Scientist: The target is the bacterial ATP-dependent Clp protease adapter protein ClpS, and the binder is an antibody Fv, with each chain numbered sequentially.

Target sequence: MSGLKDSGVMETTREKQKQALKPPRKYKVILNNDDYTPMDFVIEVLMKFFNMDSERATDVMYRVHHEGRAVCGIYPADIAYTKVEQVNRFARDNEHPLLCSCEQE

Starting heavy and light chains: VH: EVQLQQSGGELAKPGASVKMSCKSSGYAFASHFMHWAKQAAGAGLEWIGYIYPPNDFTAYNAAFKGKATLAADKSSSTAYMAAAALTSEDSAVYYCARSYNSYLDYWGQGTTLTVSS VL: DVLMTQAPLTLPVSLGDQASISCRSSQALKKKYGAYLLEWYLQKPGQSPALLIYKASNRYSGVPDRFSGSGSGTDFTLKISRVEAEDLGVYYCFQSYSTPMTFGGGTKLEIK

The two are predicted to dock like this:
């Protein structure tokens, strides 16, 4: 996909290099609701992997439950993919079907 | 209209294996859990397990671990249950049922398995 | 495993009677959060089971209002205010709270 580009601007070599740099793409990390993952486990995931306190984690857990999904954080691609992998592995290690996913902002 | 169409009845000898299918239509297969249940003649329902097609996660009743194996093929919207080392105690009707919001809202018509010598 | 105990095993009724079916779980079917994960299914003769009540008290779409579910903790009840011929069959409660998920033993609703 095309990057950001300043139109109509005359540039120096240094400014062309700066203009060629694109901001990193950001990704939403999402928890998806399912029928069988315990709500307490979702809260634990939110506190452990997304640095939420208990009240914030409970609020986000209810959004996952009522809305089917909720954004847990927004990160650069490599961090987002790592969060997804860590959460999914933690869920499987605890024998839960919880699905963590990511999508471009 | 949601439909769960199960494969036809099976006749098997003791010690054999069987694989039955549950083909779904009318909904997004990968968005729901698929459960399996057993009902022996004149008996109640016994939960076997489920599979979650998005990540192939399975959960089993311990009574069926080693007996039943669940699988899902998202490309054909079909769930499968295989049963191994069959005995006469495995003779039953087997149902698939999808879950929506925790409850089993649509059931297949059942597949009858008869194990005899 | 969560044991689900239904009573009675057989419930003879006359058409138009009220019927009441009990389901008791060996442990609570919810924790601090969420709903009671208890369902009621009806299996009419020769048919697959069909959902009647979900989350202890909610009627599934198309289920007549003569069916009602209630209960909390470990004790749950399905009531039919006026039994009709189409209501005959075997009723199962089901818990989906804890793996392995378990059905009750069934209650056969039949004509006296």
């Amino acid at each position: 996909m095309s990057g950001l580009k300043d139109s109509g601007v005359m540039e120096t070599t240094r400014e062309k290099q700066k203009q060629a740099l694109k901001p990193p793409r950001k990704y939403k990390v999402i928890l998806n609701n399912d029928d069988y993952t315990p709500m307490d486990f979702v809260i634990e995931v939110l506190m452990k992997f997304f640095n939420m306190d208990s009240e914030r984690a409970t609020d986000v857990m209810y959004r996952v439950h009522h809305e089917g999904r909720a954004v847990c954080g927004i990160y650069p691609a490599d961090i987002a993919y790592t969060k997804v992998e860590q959460v999914n592995r933690f869920a499987r290690d605890n024998e839960h079907p919880l699905l963590c996913s990511c999508e471009q902002e | 209209e949601v439909q769960l169409q199960q494969s036809g009845g099976e006749l098997a000898k003791p010690g054999a294996s069987v694989k039955m299918s549950c083909k779904s239509s009318g909904y997004a297969f990968a968005s729901h859990f698929m459960h399996w249940a057993k009902q022996a003649a004149g008996a109640g329902l016994e939960w076997i397990g489920y599979i979650y097609p998005p990540n192939d996660f399975t959960a089993y009743n311990a009574a069926f671990k080693g007996k039943a194996t669940l699988a899902a093929d998202k490309s054909s919207s079909t769930a499968y249950m295989a049963a191994a080392a069959l005995t006469s105690e495995d003779s039953a009707v087997y149902y698939c049922a999808r879950s929506y919001n925790s409850y089993l809202d649509y059931w297949g018509q059942g597949t009858t398995l008869t194990v005899s010598s | 495993d969560v044991l689900m105990t239904q009573a009675p095993l057989t419930l003879p009724v006359s058409l138009g009677d009220q019927a009441s079916i009990s389901c008791r779980s060996s442990q609570a079917l919810k924790k601090k959060y969420g709903a009671y994960l208890l369902e009621w299914y009806l299996q009419k003769p020769g048919q697959s089971p069909a959902l009647l009540i979900y989350k202890a008290s909610n009627r599934y779409s198309g289920v007549p209002d003569r069916f009602s579910g209630s209960g909390s903790g470990t004790d749950f009840t399905l009531k039919i205010s006026r039994v009709e011929a189409e209501d005959l069959g075997v009723y199962y409660c089901f818990q989906s709270y804890s793996t392995p998920m378990t059905f009750g033993g069934g209650t056969k609703l039949e004509i006296k």

The structures here are computed, and so are the changes in binding, which come from a model scoring predicted interfaces; nothing is measured. The first mutation is heavy F57W, in CDR-H2. In the template, F57 packs against R92, E95, H96 and P97 of the target. Does the F57W variant enhance binding of the binder to the target?

Colleague: No, it is predicted to reduce binding, and by a large margin, so the template stays as it is. The model can't place W57 with any confidence, so its new contacts are unknown. Tryptophan is bulkier than phenylalanine, and one possible reason is that this spot has no room for the extra size.

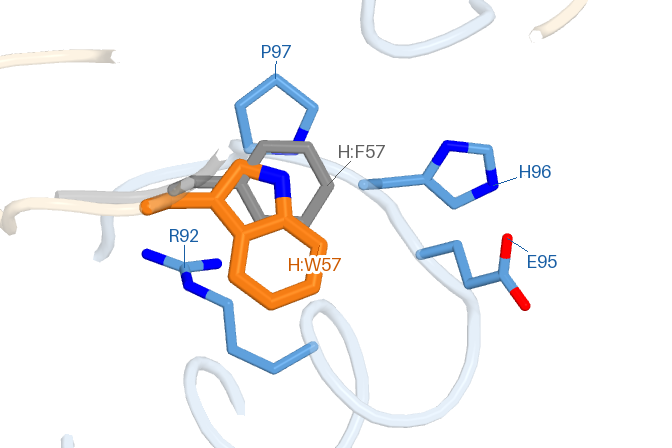
Close-up of heavy F57W, with the old side chain in gray, the new one in orange and target residues R92, E95, H96 and P97 in blue. Here and below, any dashes link polar atoms that lie close in one sampled model; the text counts only contacts that most of the models share.

Scientist: Same position, different ring: heavy F57H. The residue being replaced is again the phenylalanine that packs on R92, E95, H96 and P97. Could you advise me whether F57H weakens or strengthens the grip of this binder on the target?

Colleague: Weakens it, according to the prediction, and again by a lot. The template is unchanged. H57 has no reliable placement either, so there are no new contacts to read. Histidine is aromatic too, but smaller and more polar than phenylalanine, which may suit packing against a residue like P97 less well. Taken with the tryptophan mutant, this suggests that being aromatic is not enough here.

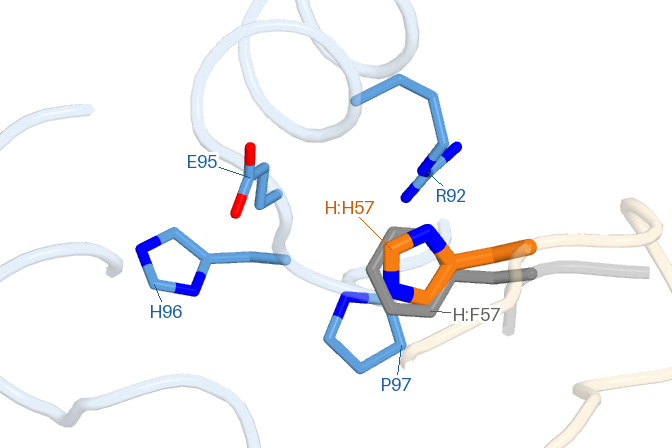
Close-up of heavy F57H, with target residues R92, E95, H96 and P97.

Scientist: Now the light chain. Y33 sits in CDR-L1 and packs on a broad patch of the target: M39, D40, I43, T58, M61 and Y62. The mutation is light Y33H. How would you classify its effect on interface affinity: enhancing, neutral or detrimental?

Colleague: Neutral, as far as the model can tell, so the template keeps Y33. The contacts do change, though. H33 gives up the broad packing and makes a hydrogen bond to the target's Y62 instead. The likely reading is that the new polar contact roughly makes up for the lost packing.

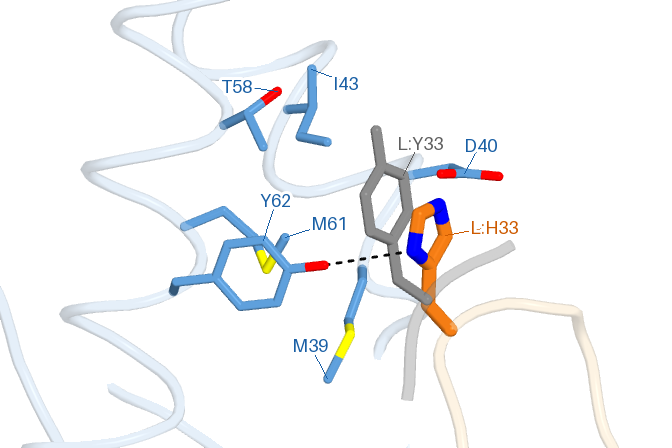
Close-up of light Y33H, with target residues M39, D40, I43, T58, M61 and Y62.

Scientist: Back to CDR-H2 for heavy N55Y. The side chain of N55 hydrogen-bonds to the backbone of the target's P97. Is the N55Y variant an improvement over the template for binding the target?

Colleague: No, it's a large step backward in the predictions, and N55 stays. Y55 can't be placed with confidence, so its contacts are unknown. Tyrosine is much larger than asparagine and lacks its amide group, so the bond to P97 is probably lost, though the model gives no clear picture to confirm that.

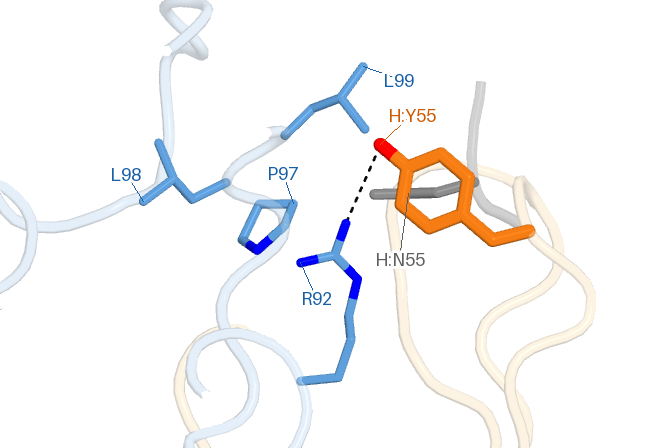
Close-up of heavy N55Y, with target residues R92, P97, L98 and L99.

Scientist: Next is heavy F33Y, in CDR-H1. F33 packs on D34, D35, Y36 and P97 of the target. The mutation keeps the ring and adds one hydroxyl group. Is F33Y expected to increase the affinity of the binder for the target?

Colleague: No; a large decrease is expected, and the template keeps F33. Y33 has no dependable placement, so the model doesn't show what it would touch. The hydroxyl is the only chemical difference, so the site probably doesn't tolerate a polar group added to this ring.

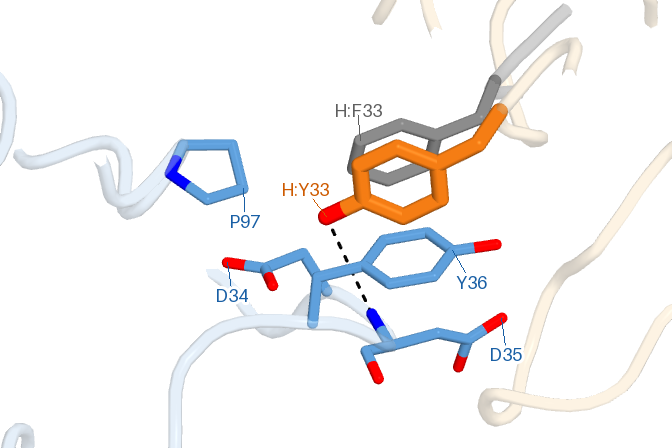
Close-up of heavy F33Y, with target residues D34, D35, Y36 and P97.

Scientist: The light chain offers the opposite change, Y33F, which removes a hydroxyl. Y33 still packs on M39, D40, I43, T58, M61 and Y62. I only have budget for variants that improve binding. Does light Y33F qualify?

Colleague: It qualifies; predicted binding goes up, and light F33 joins the template. F33 packs on M39, M61, Y62 and H65. Its neighbor, light K32, now hydrogen-bonds through its side chain to the backbone of D35 and T37 and packs on M39. In exchange, the backbone of heavy N101 loses its hydrogen bond to D35. A plain nonpolar ring probably suits the two methionines, and the new K32 contacts may help as well.

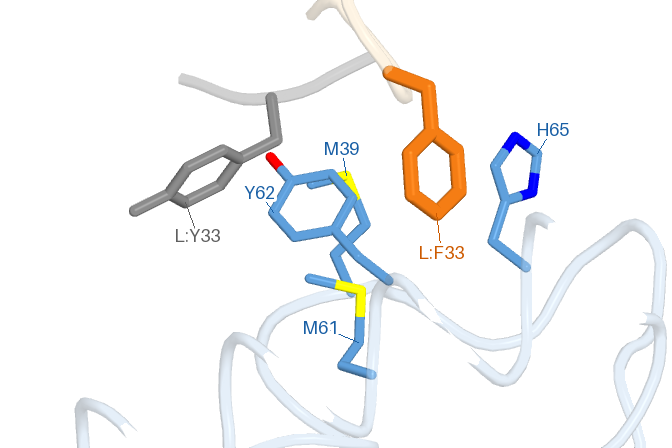
Close-up of light Y33F, with the old binder laid onto the new pose and target residues M39, M61, Y62 and H65.

Scientist: With light F33 in the template, the next mutation is heavy S99G, in CDR-H3. S99 hydrogen-bonds to the target's D35 and Y36. Does the S99G variant enhance binding of the binder to the target?

Colleague: No, it is predicted to reduce binding, so S99 stays. G99 has no lasting contact with the target. The backbone of heavy N101 regains a hydrogen bond to D35, but the backbone of heavy S102 loses its bond to Y36. Glycine has no side chain to replace the hydrogen bonds serine was making, which probably accounts for much of the drop.

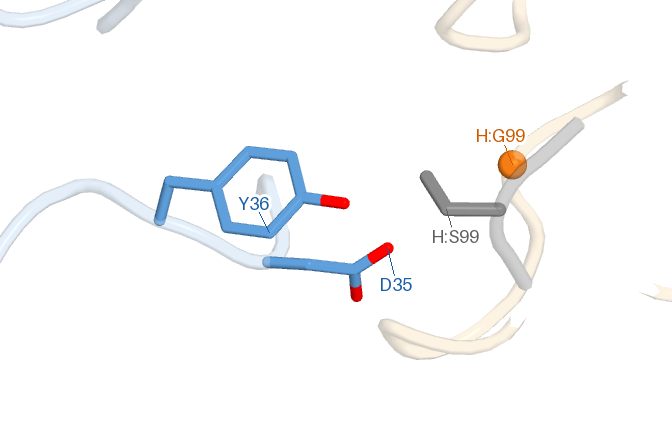
Close-up of heavy S99G, with target residues D35 and Y36.

Scientist: Three residues along the same loop is heavy S102G. The backbone of S102 hydrogen-bonds to D35 and Y36, and its side chain adds a bond to the backbone of D35. Does this mutation weaken or strengthen the grip on the target?

Colleague: Strengthens it, the model predicts, and heavy G102 joins light F33 in the template. G102 keeps both backbone hydrogen bonds, to D35 and Y36, and loses only the one made by the serine side chain. So the contacts show what is preserved but not why binding should improve. At most, they suggest that the backbone matters more here than the serine side chain.

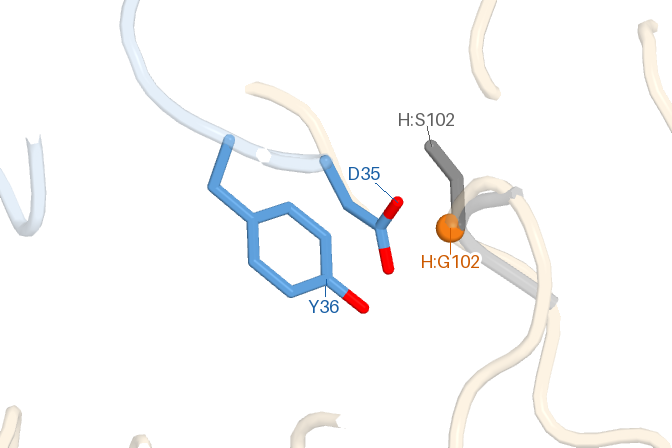
Close-up of heavy S102G, with target residues D35 and Y36.

Scientist: Next is a charge change in CDR-H2, heavy Y52R. Y52 packs on the target's D34, an acidic residue. Would you call the effect on interface affinity enhancing, neutral or detrimental?

Colleague: Detrimental, by the model's estimate, so Y52 stays. Yet R52 looks busy: it forms a salt bridge with D34, packs on D34 and P97, and hydrogen-bonds to the backbone of N33 and P97. Nearby, heavy P54 and N55 now pack on L99, and the backbone of N55 bonds to R92. Other contacts disappear: heavy F33 no longer packs on D35, S99 loses its bond to D35, and the backbone of G102 loses its bond to Y36. The opposite charges do pair up, but that apparently doesn't pay for what is lost around D35 and Y36.

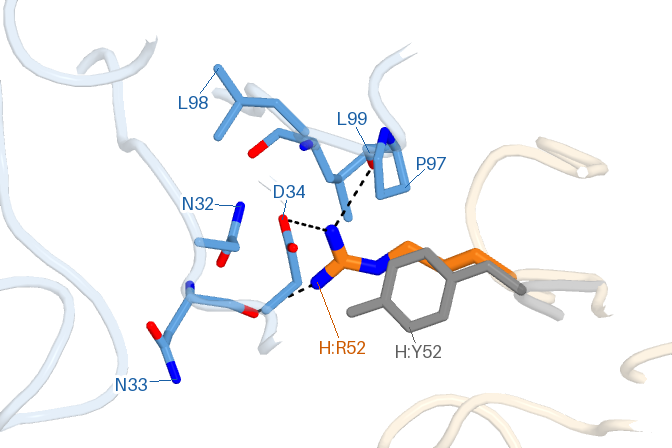
Close-up of heavy Y52R, with target residues N32, N33, D34, P97, L98 and L99.

Scientist: Back to heavy position 99, this time with S99N. In the current template, S99 hydrogen-bonds to D35. Is the S99N variant an improvement over the template for binding the target?

Colleague: No, it's predicted to be on par, so serine stays. N99 hydrogen-bonds to both D35 and Y36 and packs on Y36. Meanwhile, heavy F33 stops packing on D35, and the backbone of G102 loses its bond to Y36. The gains and losses seem to cancel. Compared with the glycine mutant, this suggests that a polar side chain is what counts at this position.

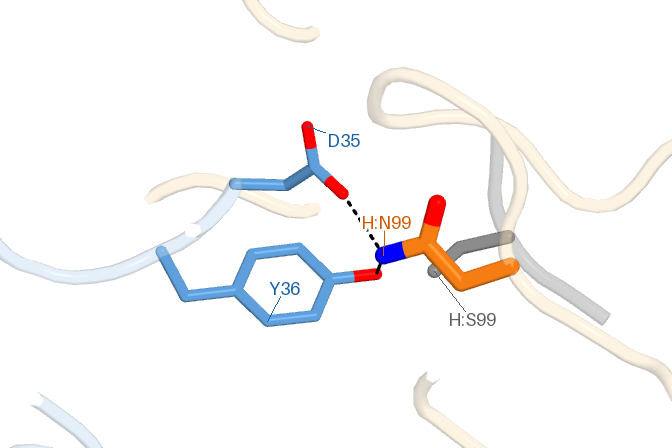
Close-up of heavy S99N, with target residues D35 and Y36.

Scientist: In the light chain's CDR-L3, M101 packs on the target's Y36. The mutation is light M101F, which would put one aromatic ring against another. Is it expected to increase the affinity of the binder for the target?

Colleague: No; a decrease is expected, and M101 stays. F101 still packs on Y36, so the direct contact survives. The losses are elsewhere: the backbone of heavy G102 drops its bond to Y36, and light K32 drops its bonds to the backbone of D34 and D35. The stiffer, bulkier ring may disturb its surroundings, though the contacts don't prove it.

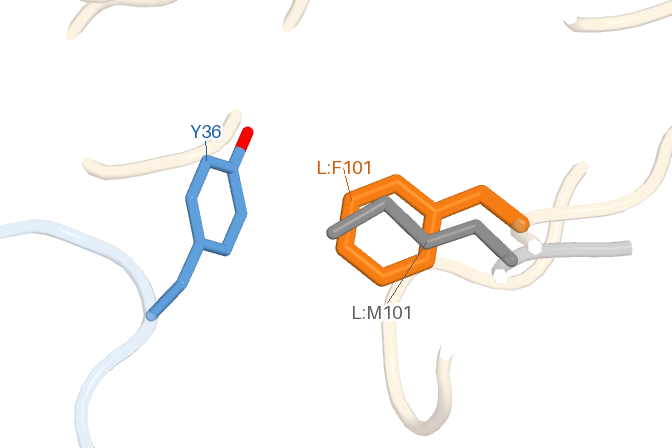
Close-up of light M101F, with target residue Y36.

Scientist: Heavy position 33 again, now with F33L. F33 packs on D34, D35, Y36 and P97, and leucine is nonpolar but not aromatic. My budget still covers only variants that improve binding. Does F33L qualify?

Colleague: It doesn't; predicted binding goes down sharply, and F33 stays. L33 packs on D34 and Y36 but no longer reaches D35 or P97. The backbone of heavy N101 gains a bond to D35, while light K32 loses its bond to the backbone of D34. Leucine lacks the flat ring, so it probably covers less of this surface. Along with the tyrosine mutant, this points to a ring that is both aromatic and free of a hydroxyl.

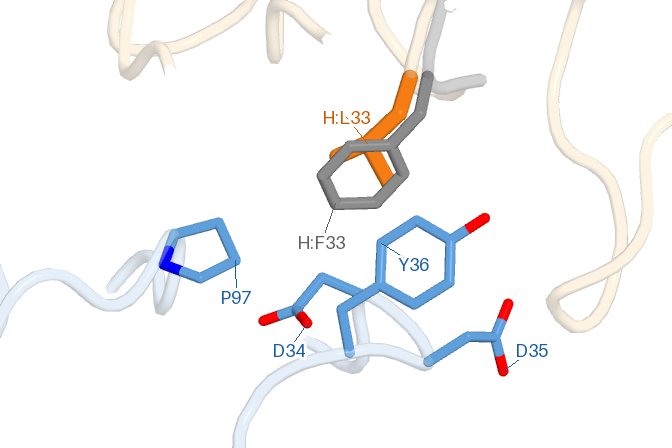
Close-up of heavy F33L, with target residues D34, D35, Y36 and P97.

Scientist: In CDR-H2, heavy Y50 packs on Y36 of the target. The mutation is Y50W, a larger aromatic. Does the Y50W variant enhance binding of the binder to the target?

Colleague: No, it is predicted to reduce binding by a large margin, so Y50 stays. W50 packs on Y36 and also on P97, so it touches more of the target than tyrosine did. The backbone of heavy N101 gains a bond to D35, but the backbone of G102 loses its bond to Y36, and light K32 loses its bond to the backbone of D34. The extra bulk may push neighbors out of place, but these changes hardly explain so large a drop.

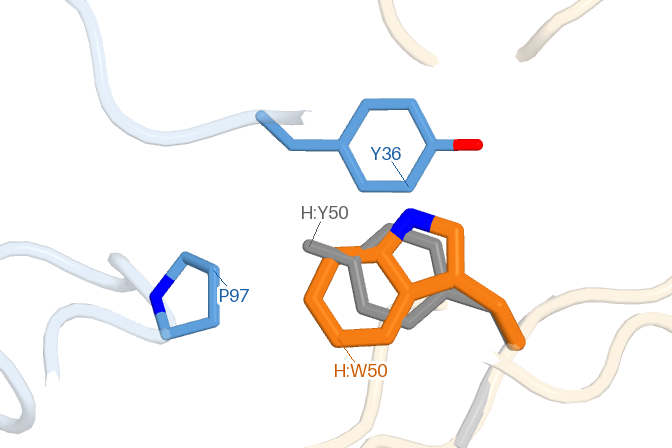
Close-up of heavy Y50W, with target residues Y36 and P97.

Scientist: Now heavy G102M, at the CDR-H3 position where glycine's backbone hydrogen-bonds to D35 and Y36. Does G102M weaken or strengthen the grip on the target?

Colleague: Weakens it, and the predicted loss is large, so G102 stays. The backbone of M102 keeps its bond to D35 but not the one to Y36, and the side chain packs on D35. The backbone of heavy N101 gains a bond to D35, while light K32 loses its bond to the backbone of D34 and its packing on M39. A long nonpolar side chain is probably a poor partner for an acidic residue.

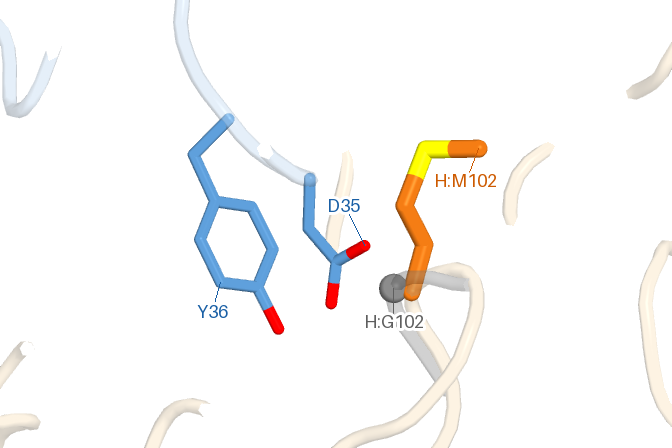
Close-up of heavy G102M, with target residues D35 and Y36.

Scientist: Then light S96I, in CDR-L3. S96 makes only marginal contact with the target's Y36. Is the effect on interface affinity enhancing, neutral or detrimental?

Colleague: Detrimental, the model predicts, so S96 stays. I96 has the same marginal contact with Y36. What changes is light K32, which loses its hydrogen bonds to the backbone of D34, D35 and T37. Isoleucine is bulkier and less polar than serine, so it may disturb the loops around it, but that is an inference.

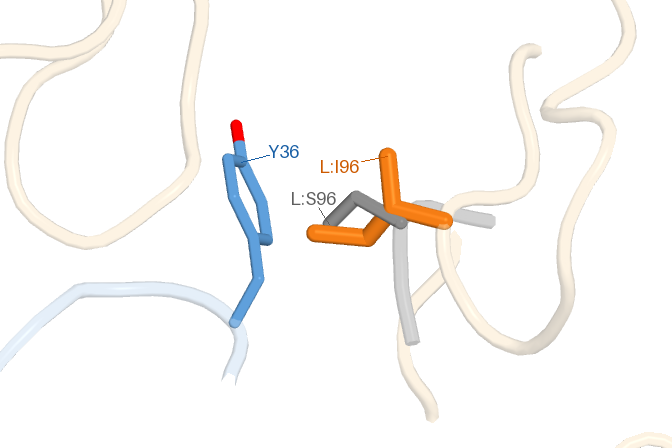
Close-up of light S96I, with target residue Y36.

Scientist: Which design is the best overall, then?

Colleague: The template carrying light Y33F and heavy S102G. It is predicted to bind far better than the starting design, though the model is only moderately confident in its interface.

Final heavy and light chains: VH: EVQLQQSGGELAKPGASVKMSCKSSGYAFASHFMHWAKQAAGAGLEWIGYIYPPNDFTAYNAAFKGKATLAADKSSSTAYMAAAALTSEDSAVYYCARSYNGYLDYWGQGTTLTVSS VL: DVLMTQAPLTLPVSLGDQASISCRSSQALKKKFGAYLLEWYLQKPGQSPALLIYKASNRYSGVPDRFSGSGSGTDFTLKISRVEAEDLGVYYCFQSYSTPMTFGGGTKLEIK

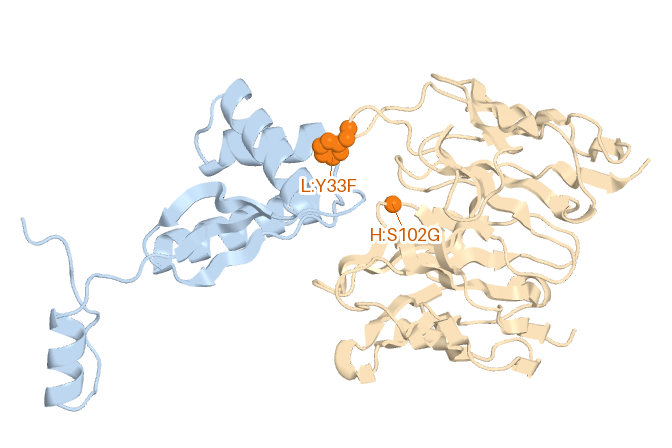
The whole final complex, with the target in pale blue, the binder in pale orange and the side chains that differ from the start as orange spheres.

Scientist: What does this target want from a binder?

Colleague: The predictions favor a binder built around the target's D34 to Y36 stretch, with P97 beside it and a patch around M39, M61 and Y62.

On the heavy chain, keep phenylalanine at 33 and 57: every replacement tried at either position is predicted to cost a lot. Keep N55, whose side chain holds the backbone of P97, and keep tyrosine at 50, since tryptophan does much worse. Tyrosine is also favored over arginine at 52, even though arginine pairs with D34. Position 99 wants a small polar side chain: serine and asparagine come out level, and glycine falls behind. At 102, glycine is favored over serine and far over methionine.

On the light chain, position 33 favors phenylalanine over tyrosine, with histidine about level with tyrosine. K32 reaches the backbone of D34, D35 and T37, and several weaker mutants lose some of those bonds. K32 itself is never varied, so its own value remains untested. M101 and S96 are best left alone.

The main thing to avoid is added bulk where the fit already works. The second is judging a mutation by its new contacts alone: heavy Y52R and Y50W both gain some, and both are predicted to bind worse.